Q: The target is a tail assembly chaperone from an unclassified Caudoviricetes phage, and its helices mix oily side chains with acidic ones. How can a nanobody cover the oily ones without burying charges unpaired?

Target sequence: MRKIVLGKTPKNFKRQVEVTLPDGEKTKIEISFIYRTRTELAKFFSDINAEIEDSVTGKQIESMADLTSVELDADVETLMQIMDGWNLSVDFNEANVRQFCDELPEASLDIVNNYFLGSRVLRTGN

Starting nanobody, numbered sequentially: DVQLVESGGGLVQPGGSLRLSCAASGRTSSIYVTGWFRQAPGKAREFVVAIDFRGRIHDAVSLEGRFTISRDNAKNTVYLQINSLRPEDTAVYYCASTDKFVRYLPFLEELYNYWGQGTLVTVSS

Modelled complex:
């Protein structure tokens, strides 16, 4: 039995995350998430949401390409702040995370949603 | 500068189906996400489903896919199809939209800045 010890929270934790591929098929990725307490998570979400809104406001979104750039940058920034590893065959680093977000935008959303809320609250996709 | 008007509510029997409409007018080209919320008597308003400008759908897992959102861009109208209606689905259903960039957590009411007046759905025998 694991004993509960206050004040000694883990640095990270591993979770199997179900993600949606471009064809709608689902698969699982093992993600090492950075641990945040409930209050730290609430602050993180507030900060990231404010930063994204500032980015959109300052860019004067005028095209699909502008929206895609904002989405991609937001996903990369968010994943780099909530994860410190994965079980993919490529190294976990910013360049590979950016490629992941660009190629698999639905999977990126699934990971962020899993981190914040777990898989039981919200489904992405169709 | 965006107005939303819901319609299609009414009295239905358990097991029935209903389609709600949300007609948008004004500066509709600025809408990034449209969603449906509901408020049952004596309860907090809760998220049902949303659709973003790319057509991505986000729904509440607890509703088990009984609620389907669709969009007709030519009519600036978003629809909510409610199937297999149950008495606990009785609520005022609200359409909401935002022109803010909403990538994550579209169930948060604070992200939506345009709201309709609501349409009542009553499920009883």

A: Edits to the nanobody test that, each variant being compared with the parent sequence, the best design so far. All structures and outcomes here are computed predictions, unverified by measurement.

Q: With F101R and F107L, is binding tightened or loosened?

A: Loosened, by the look of the prediction. In the parent's CDR3, F101 lies against the target's I52, V56, V70 and E71, and F107 against its L117 and L122. The variant cannot be placed reliably, perhaps because both largely oily patches lose an aromatic ring.

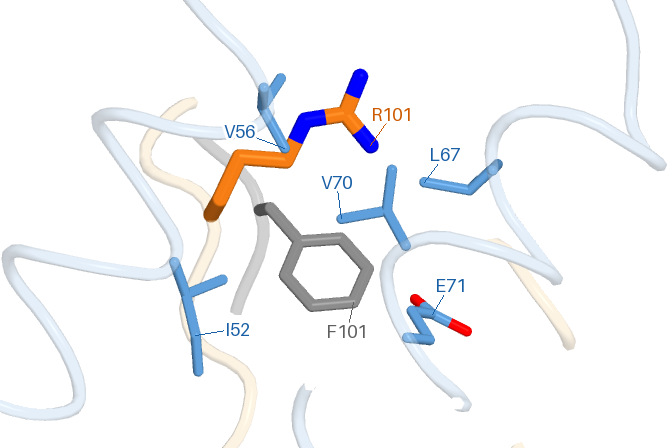
F101R beside the target's I52, V56 and E71, with the old side chain gray, the new one orange and target residues blue. The close-ups each come from a single predicted structure, whose polar contacts are dashed; a bond that most other predictions lack is treated as absent in the text.

Q: What's the verdict on F53W, G55N and Y104Q?

A: Very unfavourable, with much weaker predicted binding. In CDR2, F53 meets the target's L67 and G55 grazes its N126. Y104 in CDR3 rests on the target's T78, L109 and V112 and hydrogen-bonds to D75 and the A74 and D75 backbone. Glutamine offers polarity without a ring, but the variant's position is too uncertain to reveal new contacts.

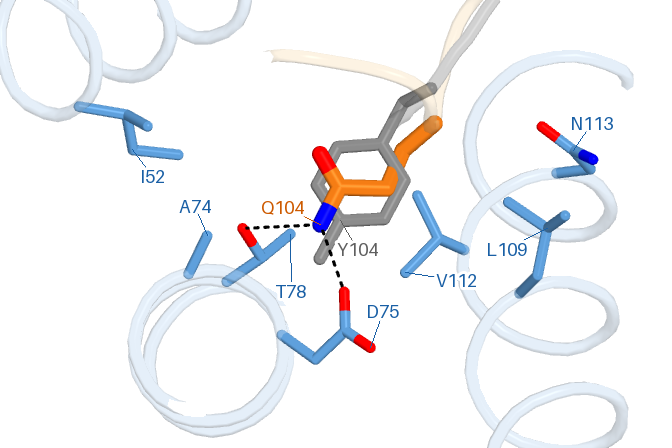
Y104Q near the target's A74, D75, L109 and V112.

Q: Before I put Y104M with L111P on the order sheet, does it hurt binding?

A: Yes, predicted binding suffers badly, and no dependable docking emerges. Methionine lacks Y104's flat ring and hydroxyl. The binder's L111 only brushes the target's N49, though proline could distort CDR3.

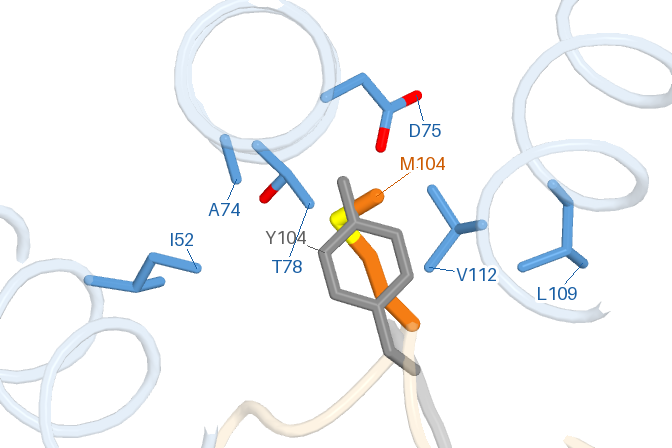
Y104M near the target's D75, T78, L109 and V112.

Q: Is the F53Y, F101Y, Y104G variant worth pursuing?

A: No, it is expected to bind far worse, and its placement is unresolved. The tyrosines preserve existing rings, whereas glycine removes everything Y104 sets against the target's T78, L109 and V112. That loss is the likeliest cause, though it is not isolated.

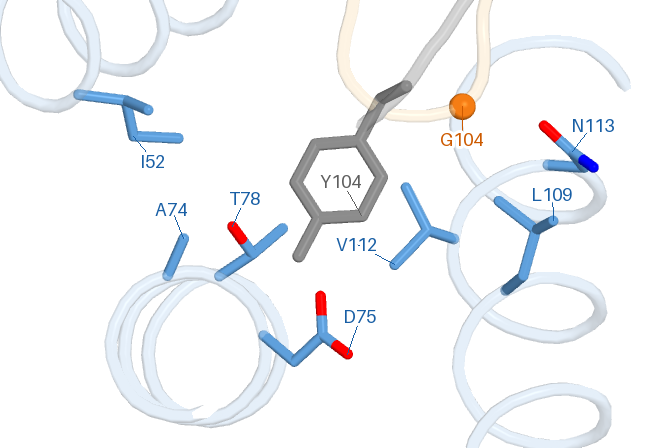
Y104G near the target's T78, L109 and V112.

Q: How do F53V and Y104V change binding?

A: They erode predicted binding, leaving the complex ill defined. Valine is hydrophobic but short, and may not span what F53 covers on the target's L67 or Y104 on its L109 and V112.

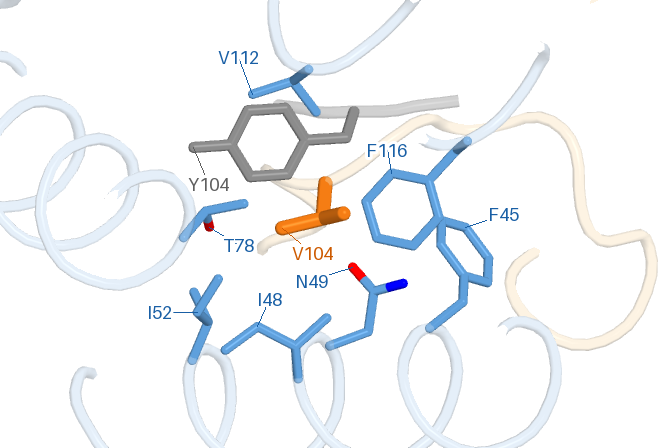
Y104V among the target's F45, I48, I52 and V112.

Q: Do F101Y and Y104F favour or disfavour binding?

A: They favour predicted binding and enter the parent sequence. Y101 stays on the target's I52 and V56, trades V70 for L67 and hydrogen-bonds to E71. F104 gives up the hydroxyl's bonds but keeps its packing, adding the target's I52 and a backbone hydrogen bond to N49. The binder's F107 and L108 reach the target's F116, while its R54 loses a bond to T68. Keeping both rings while relocating a hydroxyl seems to suit the site.

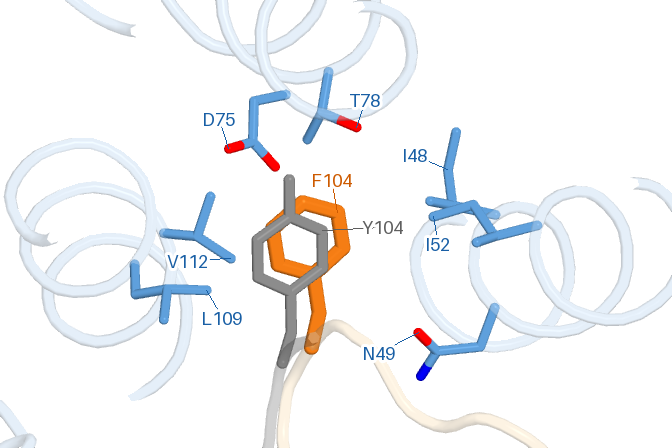
Y104F near the target's N49, I52, D75 and V112.

Q: With R54Q and D99S, is binding tightened or loosened?

A: Tightened, by the look of the model, so both are kept. Position 54 in CDR2 exchanges a salt bridge with the target's E71 for packing against its L67. Position 99 in CDR3 has no lasting contact either way. The binder shifts, and its R56 loses a salt bridge to the target's E106, so the contacts do not readily explain the gain.

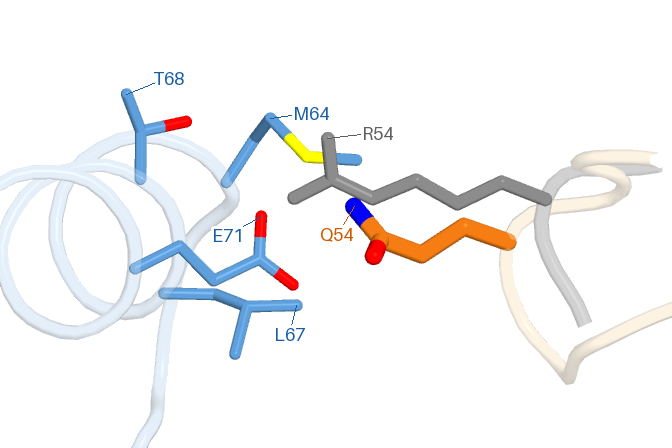
R54Q near the target's M64, L67 and E71.

Q: What's the verdict on Q54R, Y101S and F104Y?

A: Strongly unfavourable for predicted binding. The binder shifts, R54 regains the target's E71, and Y104 hydrogen-bonds to its A74, D75 and T78. S101 touches the target's E53 and V56 but abandons I52, L67 and E71. Losing that ring may outweigh the added polar bonds.

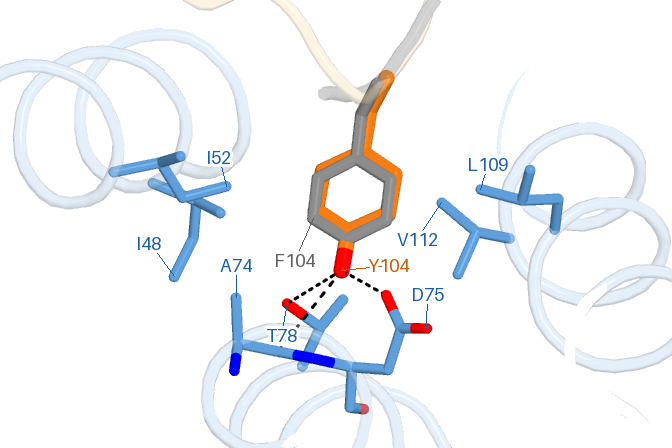
F104Y near the target's A74, D75 and T78.

Q: Before I order F104S with L105F, does it hurt binding?

A: Yes, severely, in the prediction, and no arrangement is convincing. Serine cannot replace F104's cover of the target's I52, L109 and V112. Phenylalanine might also crowd L105's place against the target's F45 and F116.

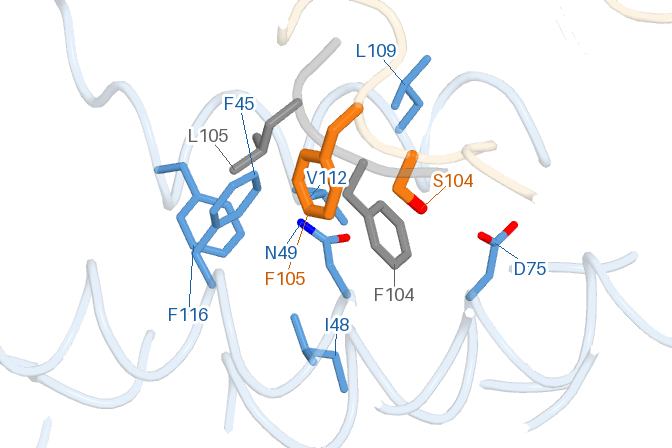
F104S and L105F near the target's F45, V112 and F116.

Q: Is the F53W, R56K variant worth pursuing?

A: No, it is predicted to bind worse. W53 meets the target's L67 just as F53 does, and K56 in CDR2 forms a salt bridge with the target's E106, where R56 has no steady partner. These contacts leave the decline unexplained.

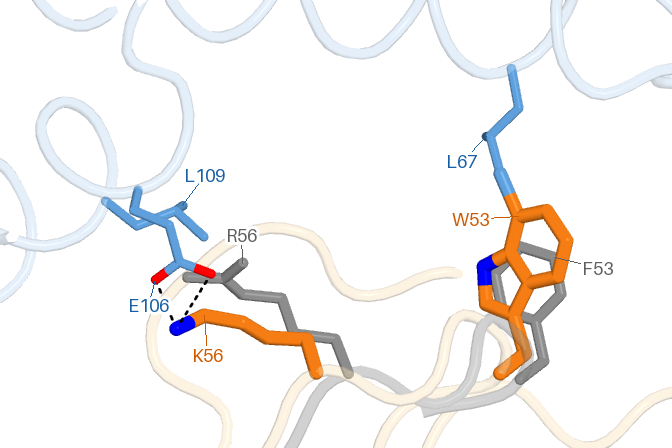
R56K and F53W near the target's L67, E106 and L109.

Q: How do R56S and F107W change binding?

A: They sharply erode predicted binding. Neither residue at 56 holds the target. W107 keeps the target's F116 and L117 and adds N113, but the binder's L108 loses F116. The larger ring may displace its neighbour.

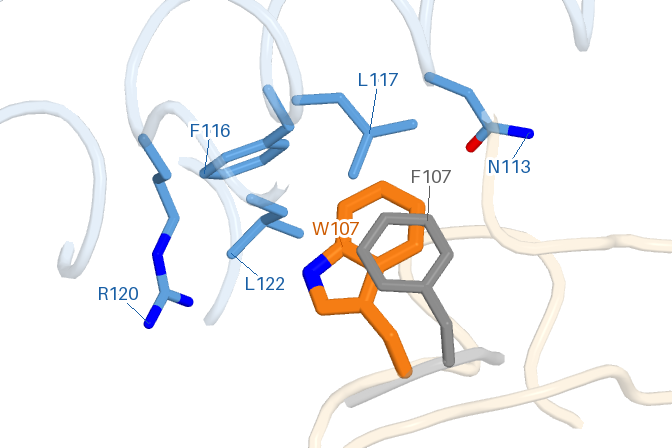
F107W near the target's N113, F116 and L117.

Q: Do F104L and F107Y favour or disfavour binding?

A: They heavily disfavour predicted binding. L104 keeps the target's I52 and V112 but loses D75, T78 and L109. Y107 hydrogen-bonds to the target's N113, yet both it and the binder's L108 leave F116 as the nanobody shifts. A polar bond apparently cannot repay the lost packing.

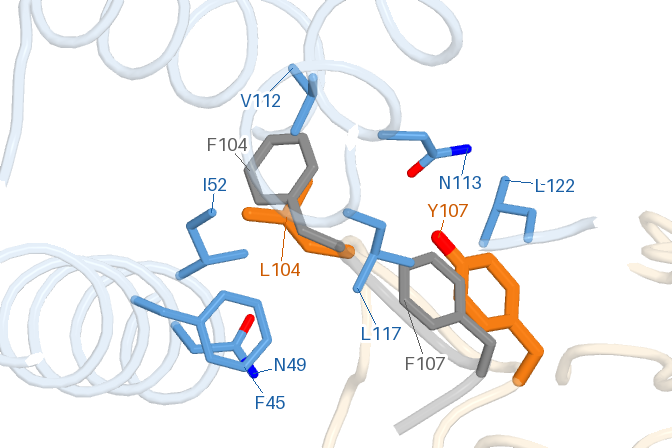
F104L and F107Y near the target's I52, V112, N113 and L117.

Q: With P106L and E110V, is binding tightened or loosened?

A: Tightened, the model suggests, and both carry forward. Neither CDR3 position steadily touches the target before or after, and the binder's Y101 loses the target's L67. Altered loop shape or charge might help, but the contacts give no explanation.

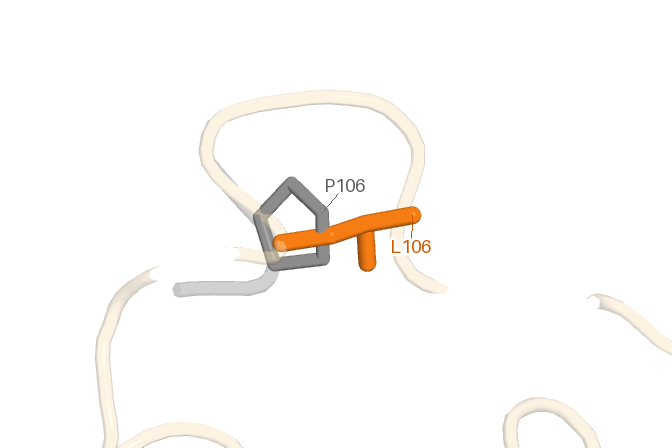
P106L, with no target residue close enough to be drawn.

Q: What's the verdict on K100N and L105R?

A: Very unfavourable for predicted binding, with no trustworthy placement. Asparagine removes the positive charge that K100 holds beside the target's E53. Arginine brings a charge to where L105 meets the target's F45 and F116, probably a costly place to bury one.

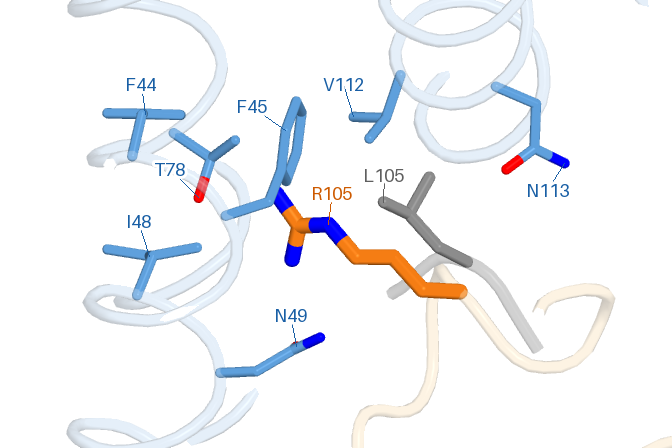
L105R laid onto the parent's pose, near the target's F45, I48 and V112.

Q: Before I order F104L with L105Y, does it hurt binding?

A: Yes, predicted binding suffers. The binder shifts, and L104 loses the target's I52 and N49 while picking up S108. Y105 keeps the target's F116 and hydrogen-bonds to Q81, but leaves F45. The binder's Y101 and R103 also lose the target's I52, suggesting a poorer fit for the loop.

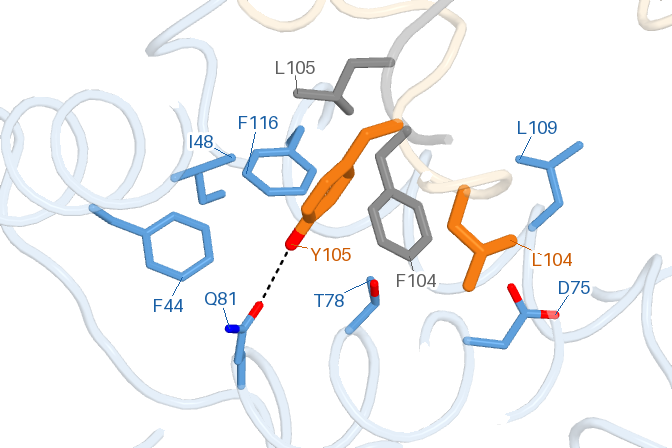
F104L and L105Y near the target's T78, Q81 and F116.

Q: Is the R56N, R103K, F107Y variant worth pursuing?

A: No, it is expected to bind much worse, and its docking is uncertain. In the current parent, R56 pairs with the target's E71, and R103 bridges its E71 and D75. Asparagine lacks the charge, and lysine may not span both acids. Tyrosine also adds polarity where F107 meets the target's F116 and L117.

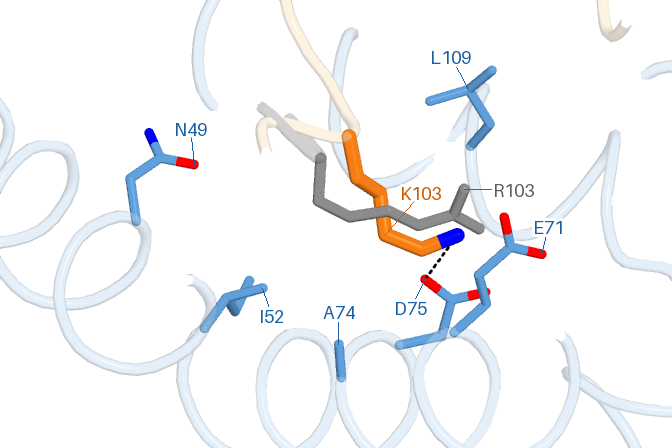
R103K near the target's E71 and D75.

Q: How do R103I and L105K change binding?

A: They greatly erode predicted binding, and no credible complex results. Isoleucine cannot form R103's salt bridges with the target's E71 and D75, while lysine puts a charge by its F45 and F116. Both look chemically mismatched.

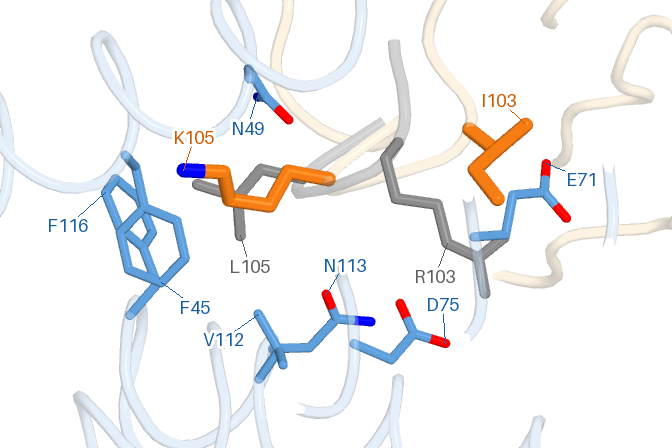
R103I and L105K laid onto the parent's pose, near the target's E71, D75, F45 and F116.

Q: Do V33L, Q54V and L111N favour or disfavour binding?

A: They favour predicted binding, and all are kept. V54 retains the target's L67 but loses M64. Positions 33, in CDR1, and 111 make no steady contact before or after. The binder's Y32 gains a hydrogen bond to the backbone of the target's G58, and Y101 a backbone bond to T57. The benefit may be indirect, and no single edit can claim it.

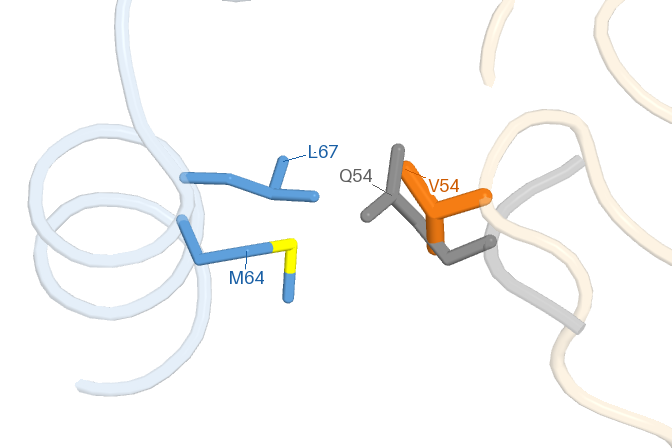
Q54V near the target's M64 and L67.

Q: Which design is best overall?

A: That last variant, with far better predicted binding than the start and a confidently modelled interface. It carries V33L, R54V, D99S, F101Y, Y104F, P106L, E110V and L111N.

Final sequence: DVQLVESGGGLVQPGGSLRLSCAASGRTSSIYLTGWFRQAPGKAREFVVAIDFVGRIHDAVSLEGRFTISRDNAKNTVYLQINSLRPEDTAVYYCASTSKYVRFLLFLEVNYNYWGQGTLVTVSS

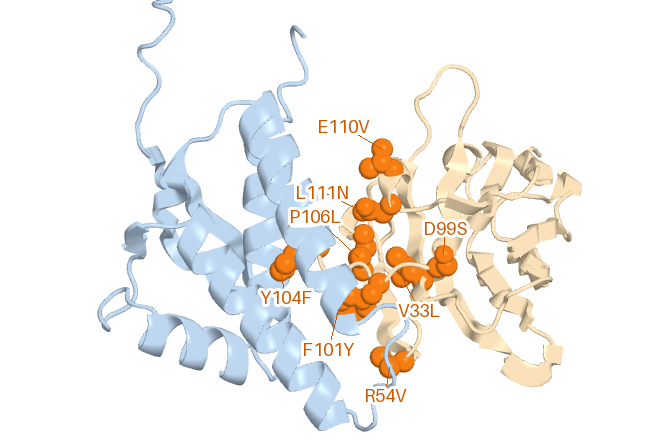
The whole final complex, target pale blue and binder pale orange, with side chains that differ from the start as orange spheres.

Q: So what does this target want from a binder?

A: The predictions favour a CDR3 that matches each patch's chemistry, though edits always come in groups, so individual preferences are inferred. The binder's 101 and 104 want aromatic rings: tyrosine at 101 for the target's I52, V56 and E71, and phenylalanine at 104 for its I48, T78, L109 and V112. The binder's L105, F107 and L108 supply hydrophobic cover around the target's F116. Its R103 pairs with the target's E71 and D75, with R56 also reaching E71 and K100 lying beside E53. At the edges, the binder's F53 and V54 meet the target's L67, and Y32 bonds to the backbone around T57.

The predictions argue against losing the ring at 101 or 104, placing charge or an aromatic ring at 105, replacing R103, or exchanging F107 even for another aromatic. Extra hydrogen bonds or salt bridges do not by themselves promise better predicted binding.